# Nanobody design review: BON domain-containing protein

Target, a BON domain-containing protein from Pseudomonadota: MDYFKNESEVMIIKGQNHDLNIENRLDRVSLYGSVDITHDQEGLAQALRLKRVVDGMVSALSEEQGRGMLPDKVAPAMGNE

Starting nanobody, numbered sequentially along the chain: EVQLVESGGGVVQPGGSLRLSCAASGFTFGDYYMSWVRQAPGKGPEWVSSISKDGGIEYYADSVKGRFTISRDNSKNTLYLQMNSLRPEDTALYYCAREIGPGDKRLDKSSQGTLVTVSS

Here is the predicted structure of the unmutated complex.
């Protein structure tokens, strides 16, 4: 996913009972839903998927900050997201 | 030799559903991200959806989110696309693709595809 670079990508991290939805926008990434991190090998795999997503967002934001292009604060979300 | 064979296309009314399949052979299916790409008449290719190696992460274009569901069965070397609430703008040749390099820009796609026509 090209975090903050388009409004056209959605990622879904699949859980056993529930899913975590991740929606890309230009001014934010919205994460909603839930996943369990069970105390087993599947839980480790799931935690690693979440880490990869968070690390990707941190990397994208840090790159923008290094270019002086990261605003201090954006406007609140519109109700049609 | 790498083969990707799509099936399940057809003609359907708006609001209808179709399930596409992609049978894979000639490579270790579970080692690759897989994608669906579509091409409408007179248009360039459009990425639709991708799925991670173990199916734990699904990716969707915003235009199909909530209507299409990608899945895979690594024991059967098969990729699926469940398409619900179909619209005329979903009319296209659908093909599956294998990610062969970093990111989705290096896709190995079938030359055939399966035609989906959504019309009244």
């Amino acid at each position: 996913m090209d975090y903050f670079k388009n409004e056209s990508e959605v990622m879904i991290i699949k859980g056993q009972n529930h899913d975590l939805n991740i929606e890309n926008r230009l001014d934010r990434v919205s994460l909603y839903g839930s996943v369990d991190i069970t105390h087993d090998q599947e839980g480790l795999a799931q935690a690693l998927r979440l880490k990869r997503v968070v690390d990707g967002m941190v990397s994208a934001l840090s790159e923008e900050q290094g270019r002086g292009m990261l605003p201090d604060k954006v406007a609140p979300a519109m109700g049609n997201e | 030799e790498v083969q990707l064979v799509e099936s399940g296309g057809g003609v359907v009314q708006p609001g209808g559903s179709l399930r596409l399949s992609c049978a894979a052979s000639g490579f270790t299916f579970g080692d690759y991200y897989m994608s669906w790409v579509r091409q409408a008449p007179g248009k360039g290719p459009e990425w639709v959806s991708s799925i991670s190696k173990d199916g734990g992460i699904e990716y969707y274009a915003d235009s199909v989110k909530g209507r299409f569901t990608i899945s895979r069965d690594n024991s059967k070397n098969t990729l699926y696309l469940q398409m619900n609430s179909l619209r005329p703008e979903d009319t296209a040749l659908y093909y599956c693709a294998r990610e062969i390099g970093p990111g989705d820009k290096r896709l190995d796609k079938s030359s055939q595809g399966t035609l989906v026509t959504v019309s009244s």

All structures and outcomes here were predicted by computation, and none was measured in an assay.

## Binder residues 54 to 58 and the target's Lys14 and Arg49

Design 1 combined Asp54Asn, Glu58Thr and Gly103Phe. In the starting binder, Asp54 formed a salt bridge with target Arg49, and Gly103 had no stable contact. Glu58 made a backbone hydrogen bond with target Ile12, and both packed against and formed a salt bridge with target Lys14. The effect on binding was a probable, large impairment. The variant could not be placed reliably on the target. Removing two acidic partners of basic residues was a plausible cause, though this design could not separate the edits.

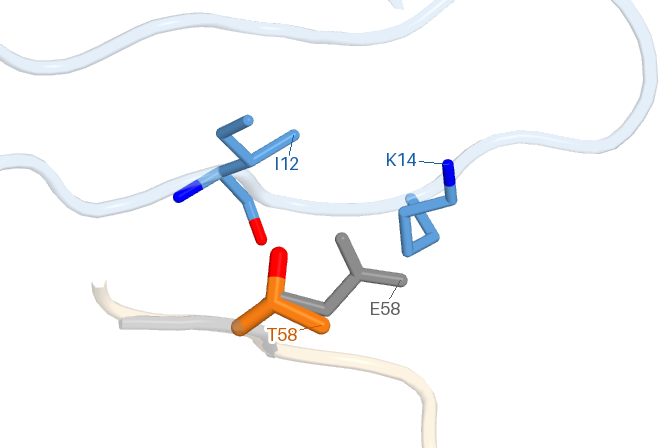
Glu58Thr overlaid on the earlier pose beside target Ile12 and Lys14, with the old side chain gray, the new one orange and target residues blue. Throughout, dashed lines are the polar contacts of just the one model drawn; some don't hold up in repeat predictions, and the text doesn't count them.

Design 2 made only Glu58Ala, at the residue that engaged target Ile12 and Lys14. Introduced into the running best, still the starting nanobody, it produced a large loss in predicted binding. No dependable bound arrangement emerged. Alanine can still make backbone hydrogen bonds, so the loss probably reflected the missing charge and packing of the glutamate side chain.

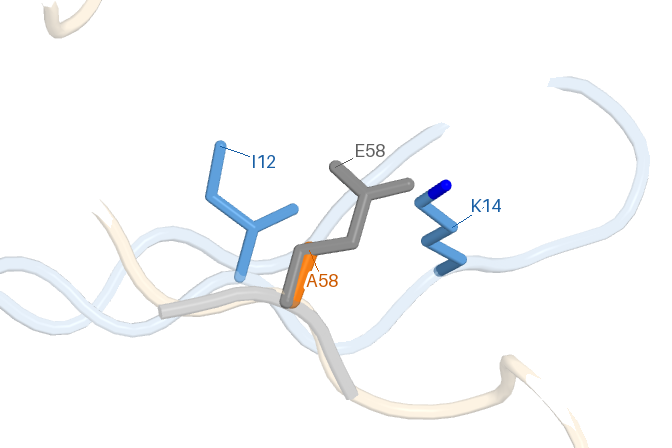
Glu58Ala with target Ile12 and Lys14.

Design 3 introduced Gly55Thr where the glycine only grazed target Lys14. Bearing this edit, the binder was predicted to bind far less strongly. Its position on the target became uncertain, which so slight a contact did not explain. Threonine branches close to the backbone and may have strained this turn of the binder.

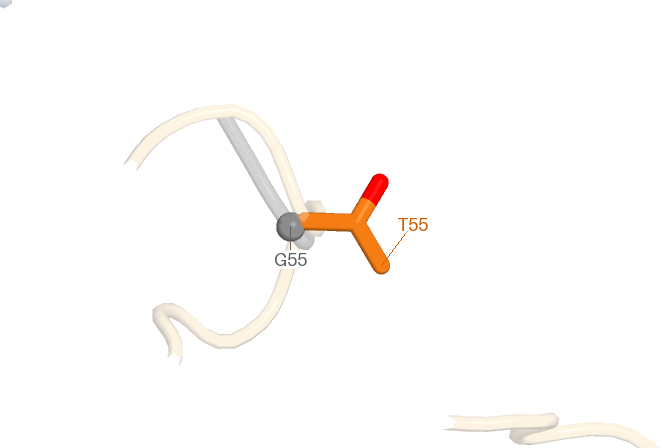
Gly55Thr, with no target residue near enough to be drawn.

Design 4 tried Glu58Tyr, replacing the acidic partner of target Lys14 with an aromatic ring. The variant's modelled grip was much looser than before, and no trustworthy contacts could be assigned. A ring can lie along a lysine side chain, but here it apparently could not stand in for the charge pair.

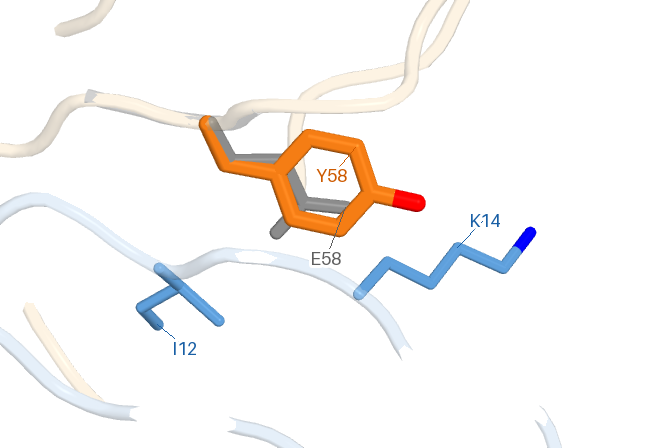
Glu58Tyr with target Ile12 and Lys14.

Design 5 used Asp54Glu to lengthen the acid that paired with target Arg49. All told, the variant was expected to bind more weakly. Glu54 kept the negative charge but made no persistent target contact. The salt bridge therefore seemed to depend on reach as well as charge, with the extra methylene carrying the carboxylate out of position.

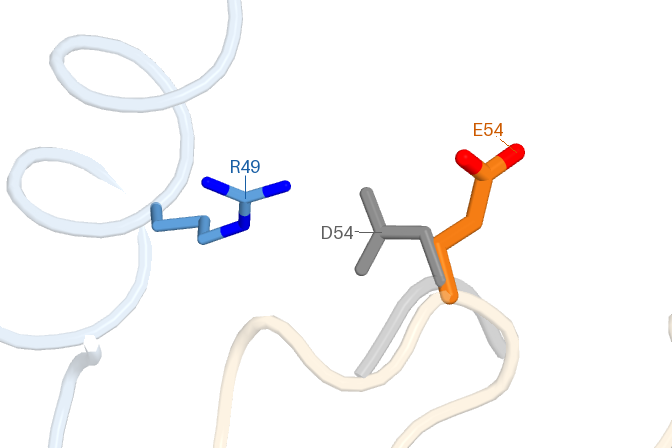
Asp54Glu with target Arg49.

## The binder strand alongside target Met11 to Lys14

Design 6 made Tyr59Gln, at a residue that rested against target Met11. With this edit, the binder held the target about as firmly in the prediction, and the running best stayed unchanged. Gln59 also packed against Met11, suggesting that a neutral side chain of sufficient length could serve without an aromatic ring.

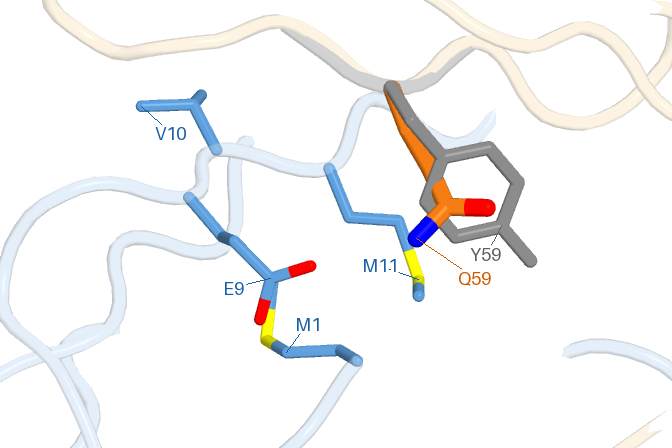
Tyr59Gln with target Met1, Glu9, Val10 and Met11.

Design 7 combined Asp54Tyr, Ile57Trp and Tyr59Asn. Binder Asp54 had paired with target Arg49, Ile57 had packed against target Met11 and Arg49, and Tyr59 had also touched Met11. The computed verdict was a severe impairment, with no reliable binding mode. A lost salt bridge, crowding by two large rings or the shorter side chain at 59 could each have contributed.

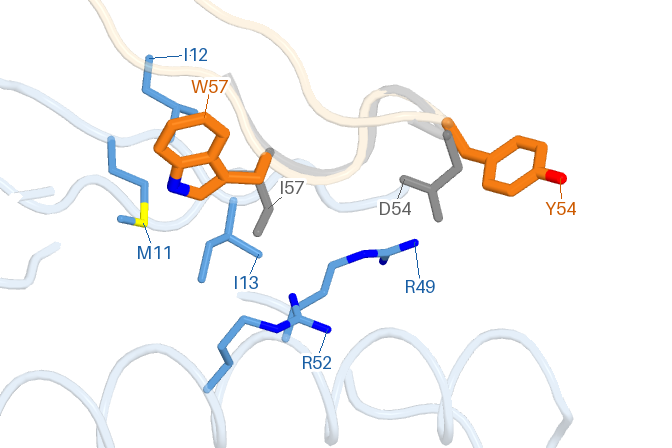
Ile57Trp and Asp54Tyr overlaid on the earlier pose, near target Met11, Arg49 and Arg52.

Design 8 brought together Asp54Glu, Glu58Trp and Tyr59Phe, altering the partners of target Arg49, Lys14 and Met11, respectively. Introduced into the running best, these edits produced a steep loss in predicted binding. The complex was too uncertain to interpret. Asp54Glu had been unfavorable alone, as had other replacements of Glu58, so the result said little about phenylalanine at 59.

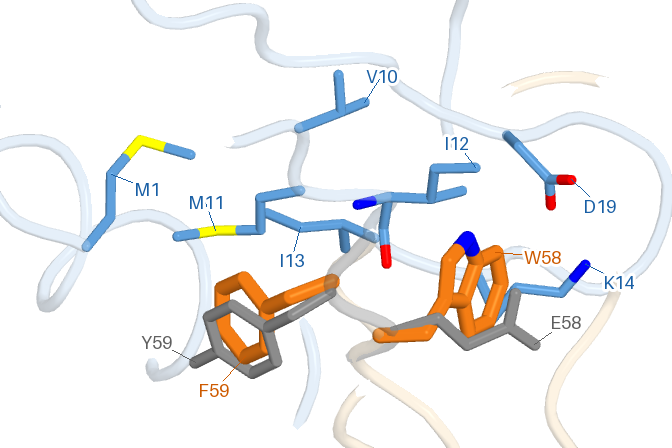
Glu58Trp and Tyr59Phe overlaid on the earlier pose, near target Met11, Ile12 and Lys14.

Design 9 introduced Gly56Gln where the glycine shared a backbone hydrogen bond with target Lys14. Bearing this edit, the binder was modelled to bind with essentially unchanged strength, and it was not carried forward. Gln56 kept the hydrogen bond and added packing against target Arg49. There appeared to be room for a side chain here, although this one brought no clear benefit.

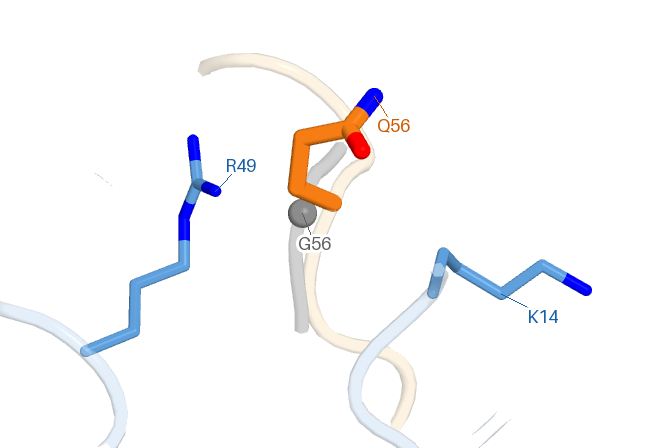
Gly56Gln with target Lys14 and Arg49.

Design 10 changed three consecutive residues through Gly56Pro, Ile57Asp and Glu58Leu. The originals had supplied backbone bonds to target Lys14 and Ile12, packing against Met11 and Arg49, and the Lys14 salt bridge. The variant's predicted grip was far looser than before, and it found no convincing placement. Proline lacks a backbone amide hydrogen, aspartate offers little packing surface and leucine has no charge, so any of the edits might have been responsible.

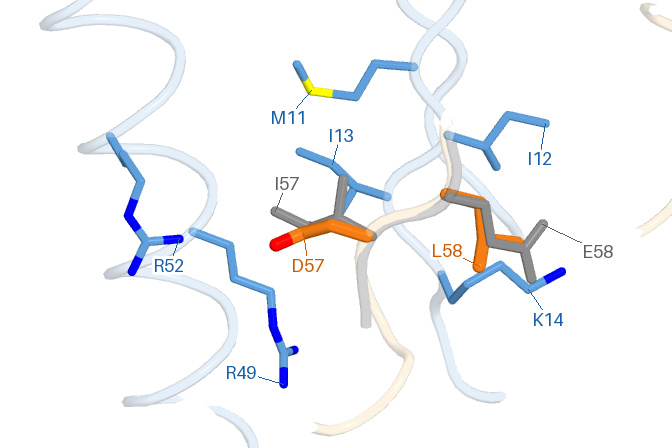
Glu58Leu and Ile57Asp overlaid on the earlier pose, near target Met11, Lys14, Arg49 and Arg52.

Design 11 made Glu58Thr alone, again at the contact with target Ile12 and Lys14. All told, the variant was computed to bind much more weakly, with no well-defined complex. Threonine generally suits a strand, so this again pointed to a need for glutamate's long, charged side chain beside Lys14.

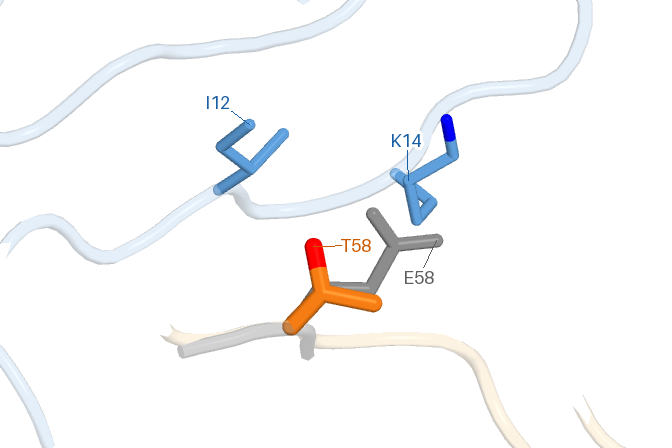
Glu58Thr overlaid on the earlier pose, with target Ile12 and Lys14.

Design 12 tried Ile57Arg, replacing the side chain that lay against target Met11 and Arg49. With this edit, the binder was predicted to hold the target far less firmly. Its new contacts could not be established. The likely difficulty was a long, positive side chain placed near the target's own Arg49 and Arg52.

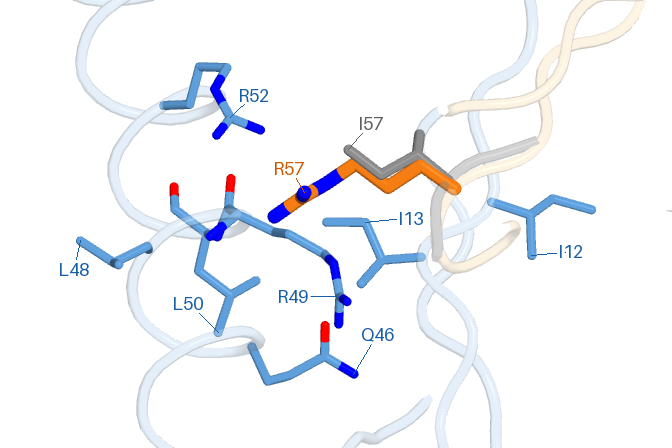
Ile57Arg overlaid on the earlier pose, near target Ile13, Gln46, Arg49 and Arg52.

Design 13 made Tyr59Asp at the other binder residue packed against target Met11. The outcome was a probable, major impairment of binding, and the bound orientation was left unresolved. Since glutamine had been tolerated, aspartate was perhaps too short to cover Met11, or its charge too costly beside that nonpolar side chain.

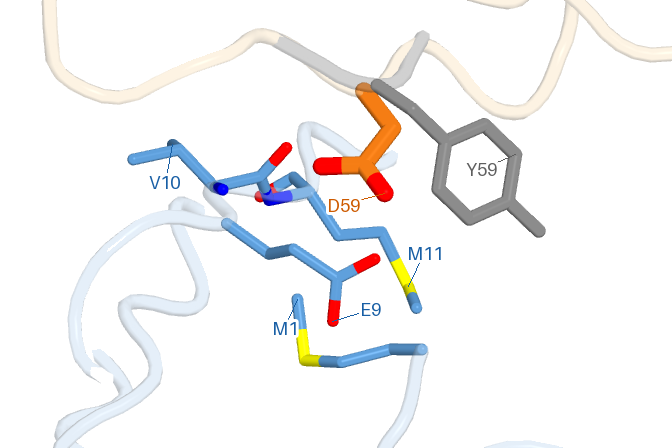
Tyr59Asp overlaid on the earlier pose, with target Met1, Glu9, Val10 and Met11.

Design 14 placed Ile57Pro at the contact with target Met11 and Arg49. Introduced into the running best, it produced a large loss in modelled binding. No credible complex resulted. Binder residues 56 and 58 had both bonded to the target's backbone, and a proline between them probably distorted that pairing.

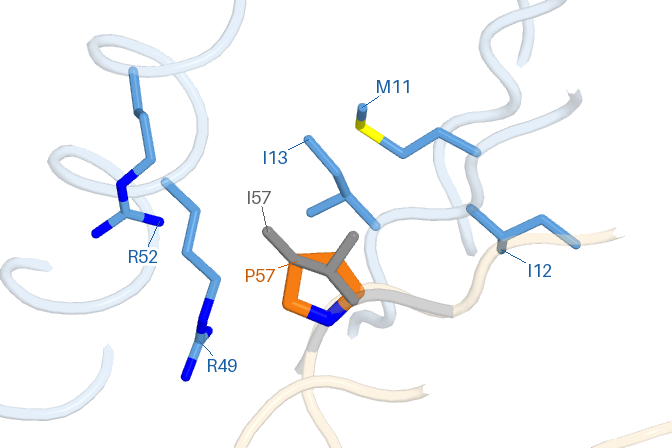
Ile57Pro overlaid on the earlier pose, near target Met11, Ile12, Arg49 and Arg52.

## The target's arginine-bearing helix and the binder's loops

Design 15 isolated Asp54Asn, neutralizing the partner of target Arg49 while keeping nearly the same shape. Bearing this edit, the binder was expected to bind much less strongly, and it could not be positioned with confidence. Together with Asp54Glu, this suggested that the site needed both a negative charge and aspartate's short reach.

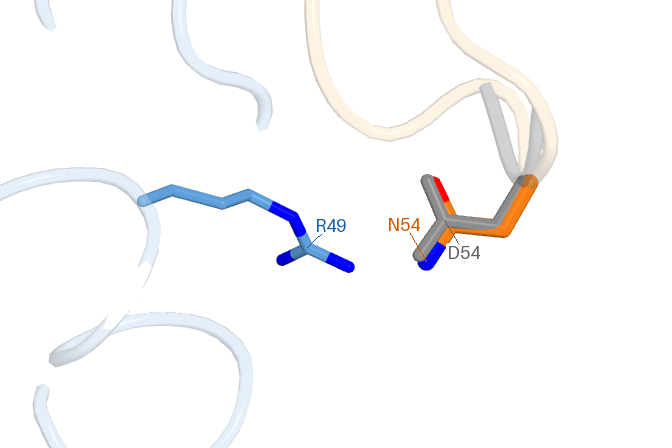
Asp54Asn overlaid on the earlier pose, with target Arg49.

Design 16 combined Gly56Tyr, Ile57Glu and Gly103Tyr. Binder Gly56 had bonded to the backbone of target Lys14, Ile57 had packed against target Met11 and Arg49, and Gly103 had no lasting contact. The variant's predicted grip was tighter than before, and it became the running best with all three edits.

Tyr56 kept the backbone bond and packed against target Lys14 and Arg49. Glu57 still lay against target Met11 and formed a salt bridge with Arg52, though the packing on Arg49 at this position was lost. Tyr103 made no consistent contact. The added ring surface at 56 and charge pairing at 57 were plausible contributors, but no edit could be credited individually.

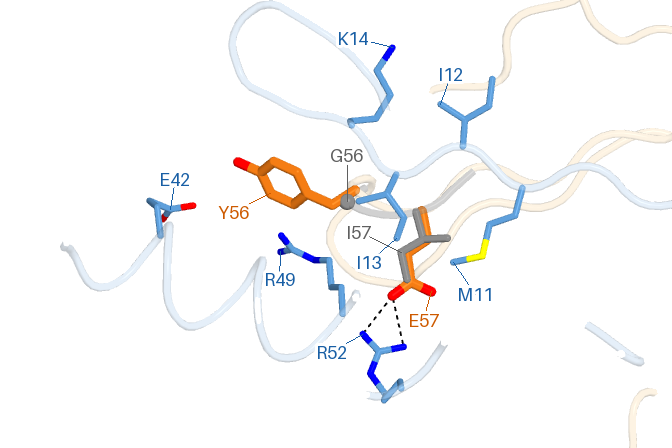
Ile57Glu and Gly56Tyr with target Met11, Lys14, Arg49 and Arg52.

Design 17 added Gly55Gln, at the glycine that just brushed target Lys14. All told, the variant was predicted to bind more strongly, and it became the running best. Gln55 itself still only skimmed Lys14, but binder Glu57 gained packing against target Arg49. The benefit may have been indirect, through a small adjustment of the turn. Unlike threonine, glutamine does not branch next to the backbone, although the two were also tested with different neighbors at 56 and 57.

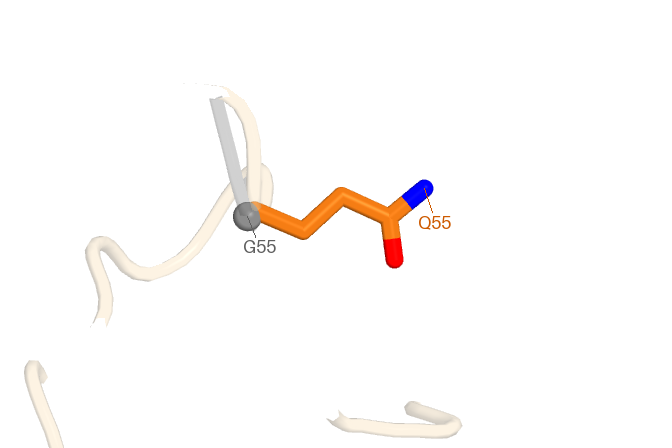
Gly55Gln, with no target residue within drawing distance.

Design 18 added Pro102Glu in the binder's third hypervariable loop, where the proline had no regular contact with the target. With this edit, the binder held the target more firmly in the prediction, and the edit was kept. Glu102 had no regular contact either, so direct interactions did not explain the gain. Removing proline may have let the loop settle differently.

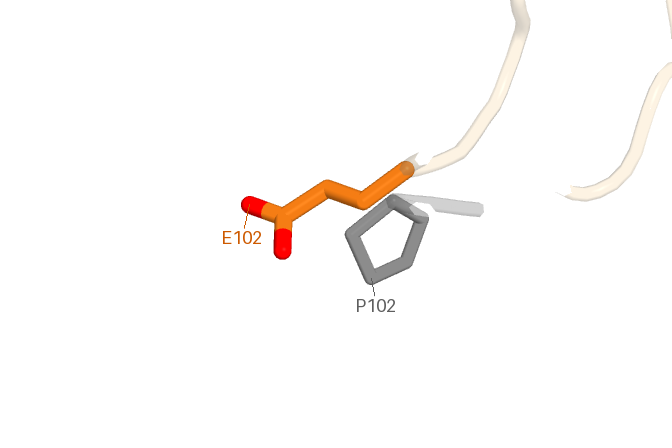
Pro102Glu, with no target residue close enough to be shown.

## The whole interface

Design 18 was the overall best and was predicted to bind far better than the start. It carried Gly55Gln, Gly56Tyr, Ile57Glu, Pro102Glu and Gly103Tyr.

Final sequence: EVQLVESGGGVVQPGGSLRLSCAASGFTFGDYYMSWVRQAPGKGPEWVSSISKDQYEEYYADSVKGRFTISRDNSKNTLYLQMNSLRPEDTALYYCAREIGEYDKRLDKSSQGTLVTVSS

Its interface was modelled with confidence. Binder Tyr103 now packed against target Met1 and hydrogen-bonded to Glu9, while binder Lys105 formed a salt bridge with that same glutamate. The starting design's close approach between binder Asp104 and the like-charged target Glu9 was no longer seen. Binder Asp62 also paired with target Arg25, and Tyr56 retained its packing on target Arg49 but not on Lys14.

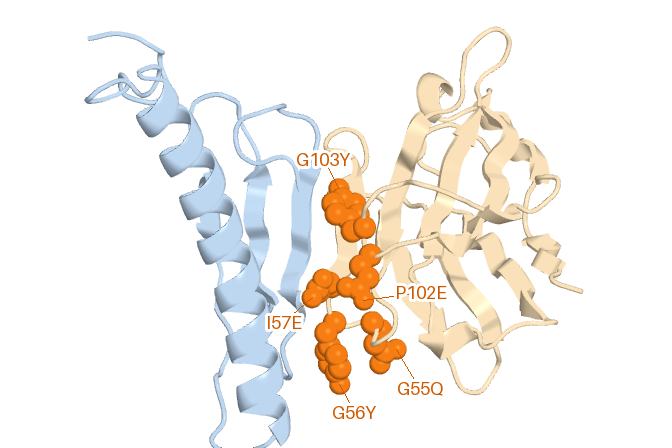
The final complex, with the target pale blue, the binder pale orange and side chains that differ from the start shown as orange spheres.

The predictions favored a binder that paired its backbone with the target's, through binder residues 56, 58, 60 and 62 opposite target Lys14, Ile12, Val10 and Ser8. Along that stretch they favored well-placed acids: Asp54 for target Arg49, Glu58 for target Lys14 and, as part of a combined change, Glu57 for target Arg52. Binder Tyr60 packed against target Ile12, and binder Lys65 engaged target Val10, Glu23 and Tyr32, but neither they nor Asp62 were varied.

Elsewhere in the binder, position 56 accepted glutamine or tyrosine, and position 59 suited a neutral side chain long enough to reach target Met11. Gln55 and Glu102 were favored for apparently indirect reasons. The predictions argued against replacing Glu58, neutralizing or lengthening Asp54, and placing threonine at 55, arginine or proline at 57, or aspartate at 59.